A binder for this site on the probable carboxylesterase Culp2 of Mycobacterium bovis has a mixed surface to cover. Phenylalanine and tryptophan rings invite hydrophobic contact, but they lie among charged and polar side chains, which are costly to bury without a partner.

The target sequence: GYPGAVAPATAACPDAEVVFARGRFEPPGIGTVGNAFVSALRSKVNKNVGVYAVKYPADNQIDVGANDMSAHIQSMANSCPNTRLVPGGYSLGAAVTDVVLAVPTQMWGFTNPLPPGSDEHIAAVALFGNGSQWVGPITNFSPAYNDRTIELCHGDDPVCHPADPNTWEANWPQHLAGAYVSSGMVNQAADFVAGKLQ

The starting binder, a nanobody of 121 residues: EVQLVESGGGLVKPGGSLRLSCAASGFTLRKTDSAWFRQAPGKEREFVSAIDLTGKTNYVDSVKGRFTISRDNAKNSLYLQMNSLRAEDTAVYYCAAFDPRYWFSNSNSYWGQGTLVTVSS

Here is the predicted structure of the unmutated complex.
Amino acid sequence: GYPGAVAPATAACPDAEVVFARGRFEPPGIGTVGNAFVSALRSKVNKNVGVYAVKYPADNQIDVGANDMSAHIQSMANSCPNTRLVPGGYSLGAAVTDVVLAVPTQMWGFTNPLPPGSDEHIAAVALFGNGSQWVGPITNFSPAYNDRTIELCHGDDPVCHPADPNTWEANWPQHLAGAYVSSGMVNQAADFVAGKLQ
Amino acid sequence: EVQLVESGGGLVKPGGSLRLSCAASGFTLRKTDSAWFRQAPGKEREFVSAIDLTGKTNYVDSVKGRFTISRDNAKNSLYLQMNSLRAEDTAVYYCAAFDPRYWFSNSNSYWGQGTLVTVSS
């Protein structure tokens, strides 16, 4: 705590909070893309930017991740109503984020959908290597996010760019977290999100 | 037939070492992202370590500096060298591989049967 006082609950709320789901087989945390994105965003804004790492095994269990992300967004909306939330994800974590923002009712293992009005607390959405483009962009299902979503696909990343199946192996390195960082796409996303936090 | 078979588990005293092996058959491990997970009794399965197609490695914080993941492409095998073992490392260890060619398939990941590591005080 600060000298001379216990911080009030509202003083503990950040100005913005990145709520990030990591990719498959990344260790607990926000992953390589998430860490680079938060670092870049913090360097581009004069605001206190908090971080929440979506809790899930990062194996195949998108629903576990979606329930955790949704619960956290709801918790922040209640306890920190002025905090500008930035949900996002890389690869499998982008699919987690897609479910949370695009699925308004219980479906399969996703049992905790966002209530109506949750979009008021969400300032921006950042998605990297998002496979949901095969069924259409998240904004087809959640038009509230049309003007605040950045969705980046690196080069010929076969997850988000349809490709000849014979090139999937050769193109797979373009999907990897390091490729998104080294390409400058994390900075591109951070510029976009910084603009939305002004 | 696609298989991952773990071996090398056993009983070890705290501070000891074990080397886990995972032999892959029916597919080429070099063309996958590979990982070790573990599950302690009564707990959920948790990530331990991974090695991607390029050879980049990741570790959960609790094992950094003690465990080393490696892949031998000639033997089509994944390894986990576990040093400075602690009681909390007691778990069934599973190797896993994700085949990116089948991203949109329900059958895009392969798991072994597990090998038990017991670290007794």

Numbering runs sequentially along each chain rather than following an antibody scheme. All structures and binding outcomes here are computational estimates, and none has been measured.

At the start, the nanobody's framework and its three binding loops, CDR1 to CDR3, gather around the target loop bearing F25. CDR3 also reaches the target's helical W168 and W172. Each mutant is compared with the parent sequence, meaning the best design so far.

## F104I

F104, in the binder's CDR3, rests against target W134 and W168. With isoleucine there, the mutant underperforms in silico and is dropped. It has no reliable pose, so its contacts cannot be read, though the smaller side chain may be a poor substitute for a ring beside tryptophans.

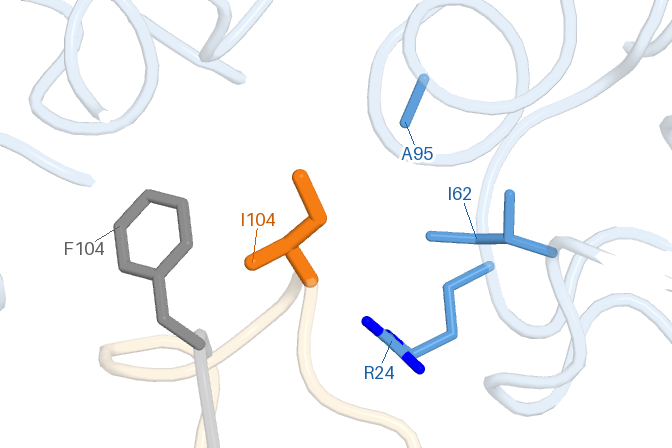
F104I is shown with target R24, I62 and A95 in blue, the old side chain in gray and the new in orange, with the old binder laid onto the new pose. Each close-up shows one of several predicted models, with close polar atoms joined by dashes; only those that persist from model to model count as bonds in the text.

## W103F+S107D

Both edits fall in CDR3, where W103 touches target V159, W168 and W172, and S107 has no consistent partner. The mutant ranks about level with the parent sequence, which stays. F103 keeps V159 and W168 but loses W172, and D107 finds no steady contact. Gains and losses elsewhere may balance out.

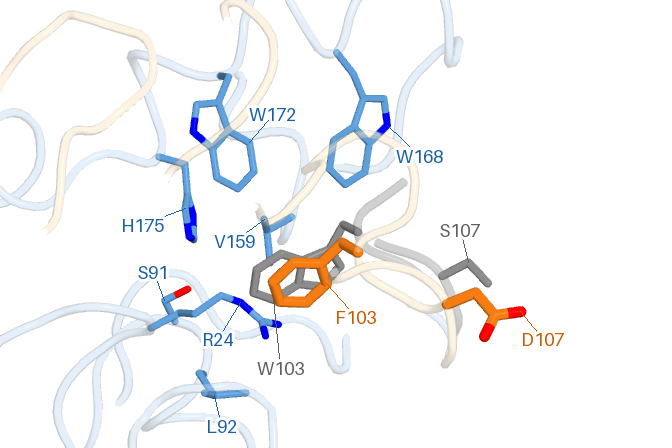
W103F+S107D is shown with target residues including V159, W168 and W172.

## P100Y

Tyrosine replaces a CDR3 proline that lies against target W172. The edit is predicted to diminish binding and is discarded. The binder can no longer be placed with confidence, and one possible reason is that a bulky ring does not fit here.

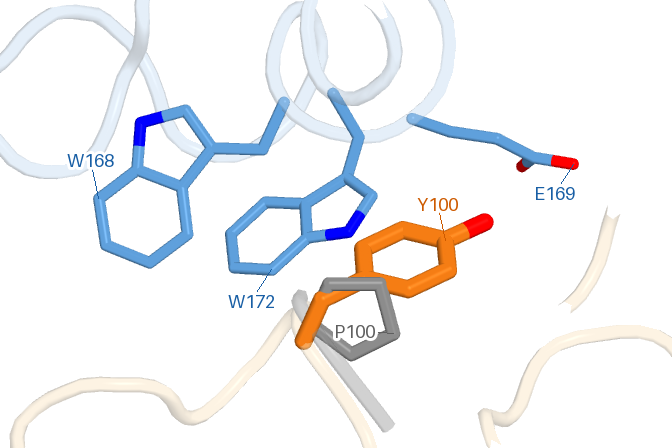
P100Y appears with target W168, E169 and W172.

## N106D+S109I

Further along CDR3, N106 makes no steady contact, while S109 only grazes target R24 and N60. This mutant ranks far higher and becomes the parent sequence. I109 settles against target F25, D59 and N60, and D106 brushes N60. The larger side chain at 109 plausibly covers surface that serine left open, but the edits arrive together, so neither can claim the gain alone.

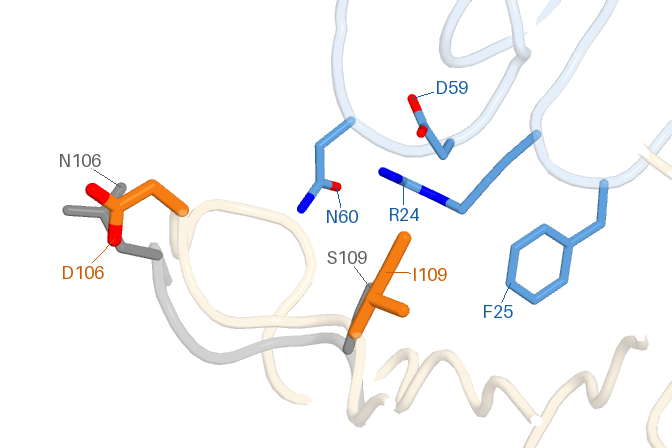
N106D+S109I is shown with target R24, F25, D59 and N60.

## D33L+A50V

D33 in CDR1 sits against target F25, which A50 in CDR2 now touches only lightly. Making both more hydrophobic is predicted to diminish binding sharply, and the pair is rejected. No dependable pose emerges. Branched side chains may crowd F25, or position 33 may need a polar group, but this mutant cannot separate those ideas.

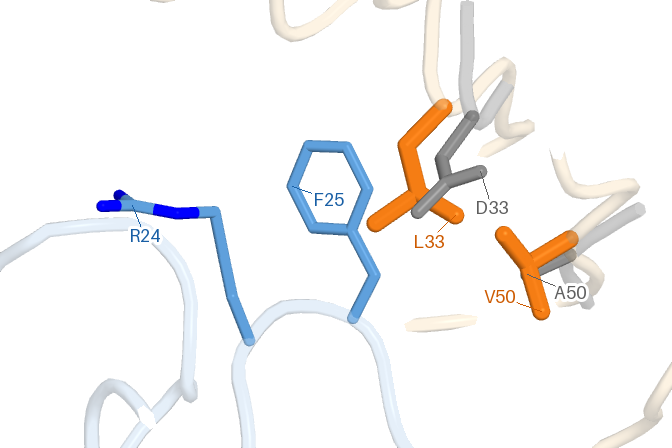
D33L+A50V appears with target R24 and F25.

## I109Q

Glutamine replaces the binder's I109, which contacts target F25, D59 and N60. Predicted binding is essentially unchanged, so isoleucine stays. Q109 keeps those neighbors and adds a hydrogen bond to target R24. This suggests that reach matters more here than a purely hydrocarbon side chain, with the new bond perhaps just repaying the cost of taking an amide out of water.

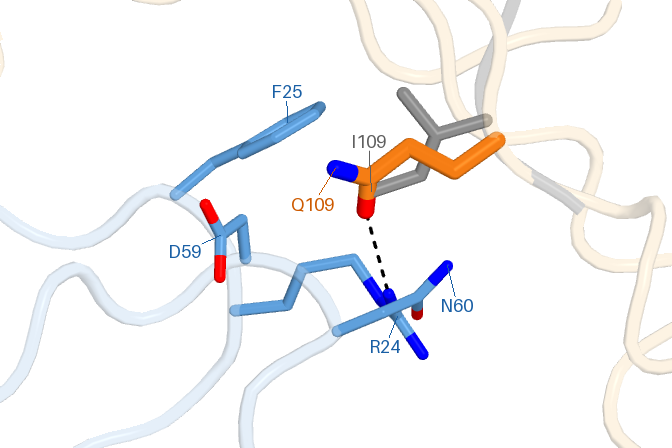
I109Q is shown with target R24, F25, D59 and N60.

## F98Y

This edit adds a hydroxyl to the CDR3 ring that spans target R24, F25 and W172. The mutant ranks lower, and F98 is retained. Y98 touches the same residues, but amid some gains elsewhere, binder W103 loses target W172 and binder F104 loses target W168. Accommodating the hydroxyl may shift the loop away from the tryptophans.

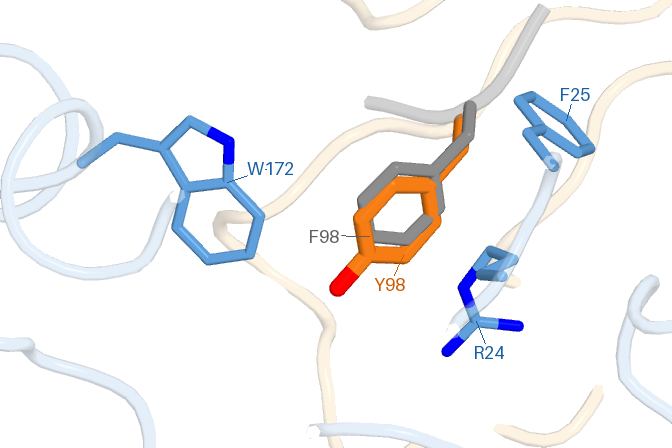
F98Y appears with target R24, F25 and W172.

## D33E

The binder's D33, next to target F25, grows by one methylene and keeps its charge. The mutant outperforms the parent sequence in silico and takes its place. E33 still meets F25 and now also hydrogen-bonds to target W172. The extra length probably brings the carboxylate within reach of the indole NH, the polar handle on an otherwise hydrophobic side chain.

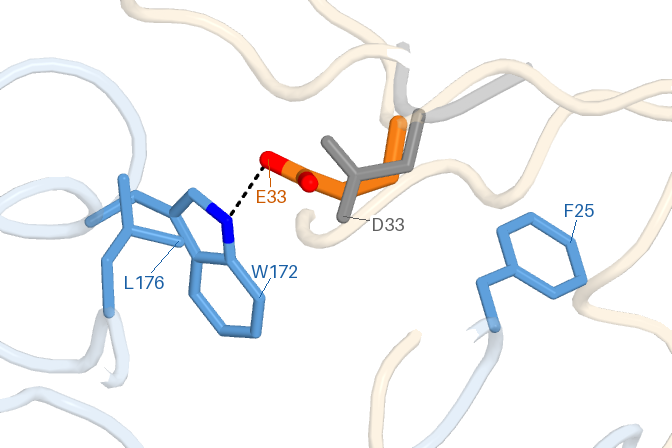
D33E is shown with target F25, W172 and L176.

## W103F

Phenylalanine is now tried alone at binder position 103, where tryptophan contacts target S91, V159, W168 and W172. The edit is predicted to boost binding slightly and is carried forward. F103 gives up S91 but holds the hydrophobic partners, so the smaller ring seems sufficient. The earlier tie involved S107D and a different parent sequence, either of which could mask so small a gain.

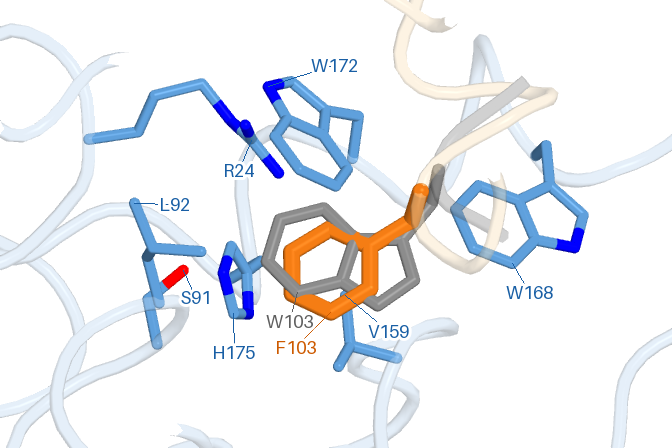
W103F appears with target residues including S91, V159, W168 and W172.

## P100T

The binder's P100, by now touching both target W168 and W172, becomes threonine. The ranking hardly moves, and proline remains. T100 stays against W172 and makes a backbone hydrogen bond to W168. However, binder F103 and F104 lose W168, and the salt bridge from binder K31 to target E169 disappears. A small residue seems tolerated, with the exchanges roughly cancelling.

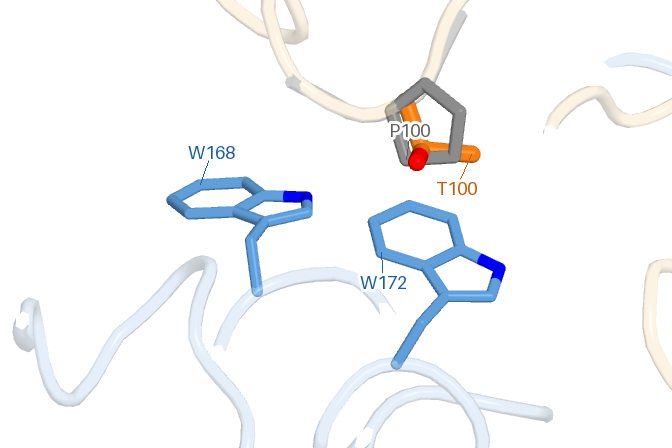
P100T is shown with target W168 and W172.

## E33D+L53I

Binder E33 touches target F25 and hydrogen-bonds to W172, while L53 in CDR2 leans on that same tryptophan. Shortening the first and moving the branch of the second gives a mutant that underperforms in silico, so neither edit is kept. I53 retains W172 and adds target P173, but D33 reaches only F25. The lost hydrogen bond is the likely cause, given the result for D33E alone, although L53I may contribute.

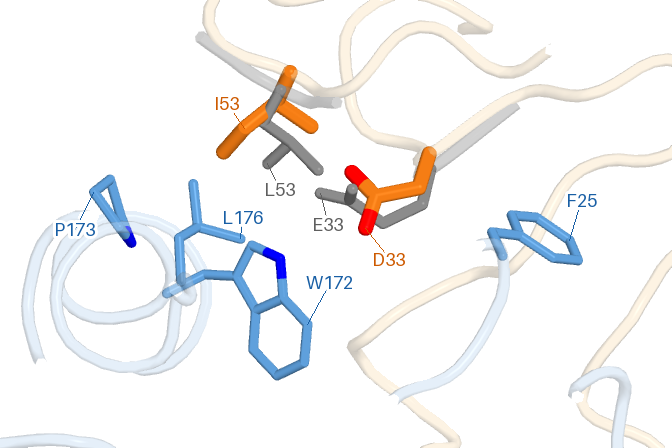
E33D+L53I appears with target F25, W172, P173 and L176.

## D52T

In CDR2, D52 makes only glancing contact with target L176. Threonine here ranks slightly lower and is set aside. Both T52 and nearby binder T54 now lie against L176, and binder F47 picks up target P28. These added contacts do not explain the small decline.

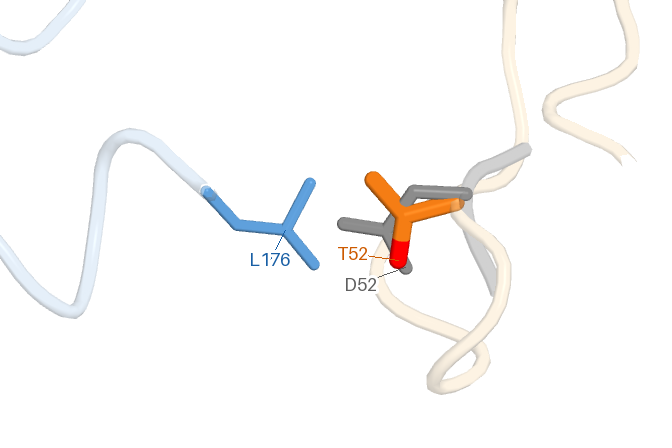
D52T is shown with target L176.

## S34W+P100I

S34 in CDR1 skims target F25, and P100 in CDR3 adjoins target W168 and W172. Enlarging both is predicted to diminish binding, and the parent sequence stands. Despite its size, W34 still hardly meets F25. I100 contacts target E169 and W172, with a backbone hydrogen bond to W168. Meanwhile binder E33 loses F25 and binder F104 loses target G131, so bulk from either edit may be displacing useful neighbors.

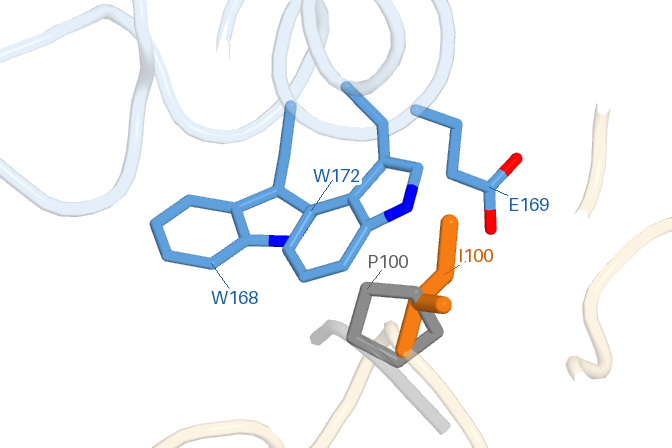
The P100I edit appears with target W168, E169 and W172.

## R30S

Serine replaces R30, a CDR1 arginine that forms a salt bridge with target E169. The mutant performs about the same in silico, and arginine is kept. S30 has no lasting contact, but framework F37 and R45 now engage target D59, the latter through a salt bridge. That may compensate, or R30 may be dispensable because binder K31 also pairs with E169.

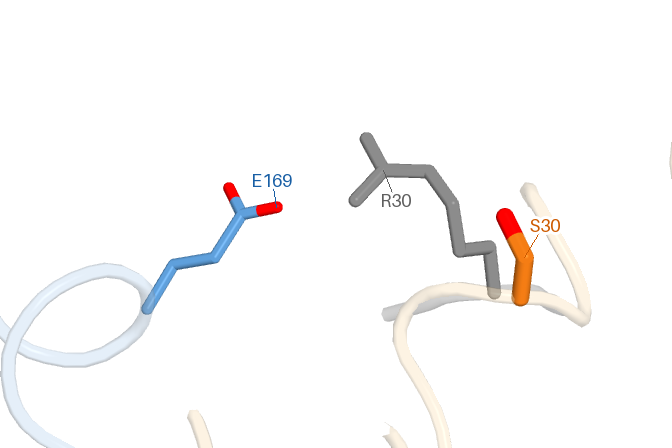
R30S is shown with target E169.

## The resulting design

The best design overall carries D33E+W103F+N106D+S109I. It ranks far higher than the starting nanobody, and its interface is predicted with confidence.

Its sequence: EVQLVESGGGLVKPGGSLRLSCAASGFTLRKTESAWFRQAPGKEREFVSAIDLTGKTNYVDSVKGRFTISRDNAKNSLYLQMNSLRAEDTAVYYCAAFDPRYFFSDSNIYWGQGTLVTVSS

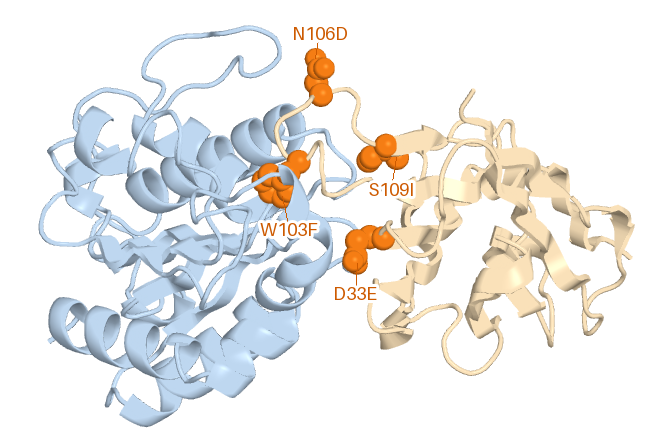
The whole final complex is shown with the target in pale blue, the binder in pale orange and the side chains that differ from the start as orange spheres.

## What this target wants

The predictions favor a binder that surrounds target F25 while covering target W168 and W172. Binder A35, F37 and F47 line the F25 side, F103 and F104 serve the tryptophans, and F98 links the two regions. Phenylalanine is preferred to tyrosine at 98, to isoleucine at 104 and, slightly, to tryptophan at 103.

At binder position 33, the predictions favor glutamate, which is long enough to touch target F25 and hydrogen-bond to W172. They also favor D106 together with a side chain at 109 that reaches target F25, D59 and N60, whether isoleucine or glutamine. Position 100 appears to suit something compact, such as proline or threonine, while the charge at 30 looks optional.

The changes to avoid, on these computed results, are a large ring at 100, a hydroxyl at 98, and the more hydrophobic pairs D33L+A50V and S34W+P100I. Even on this aromatic surface, side chains of suitable length and shape seem to count for more than added hydrophobic bulk.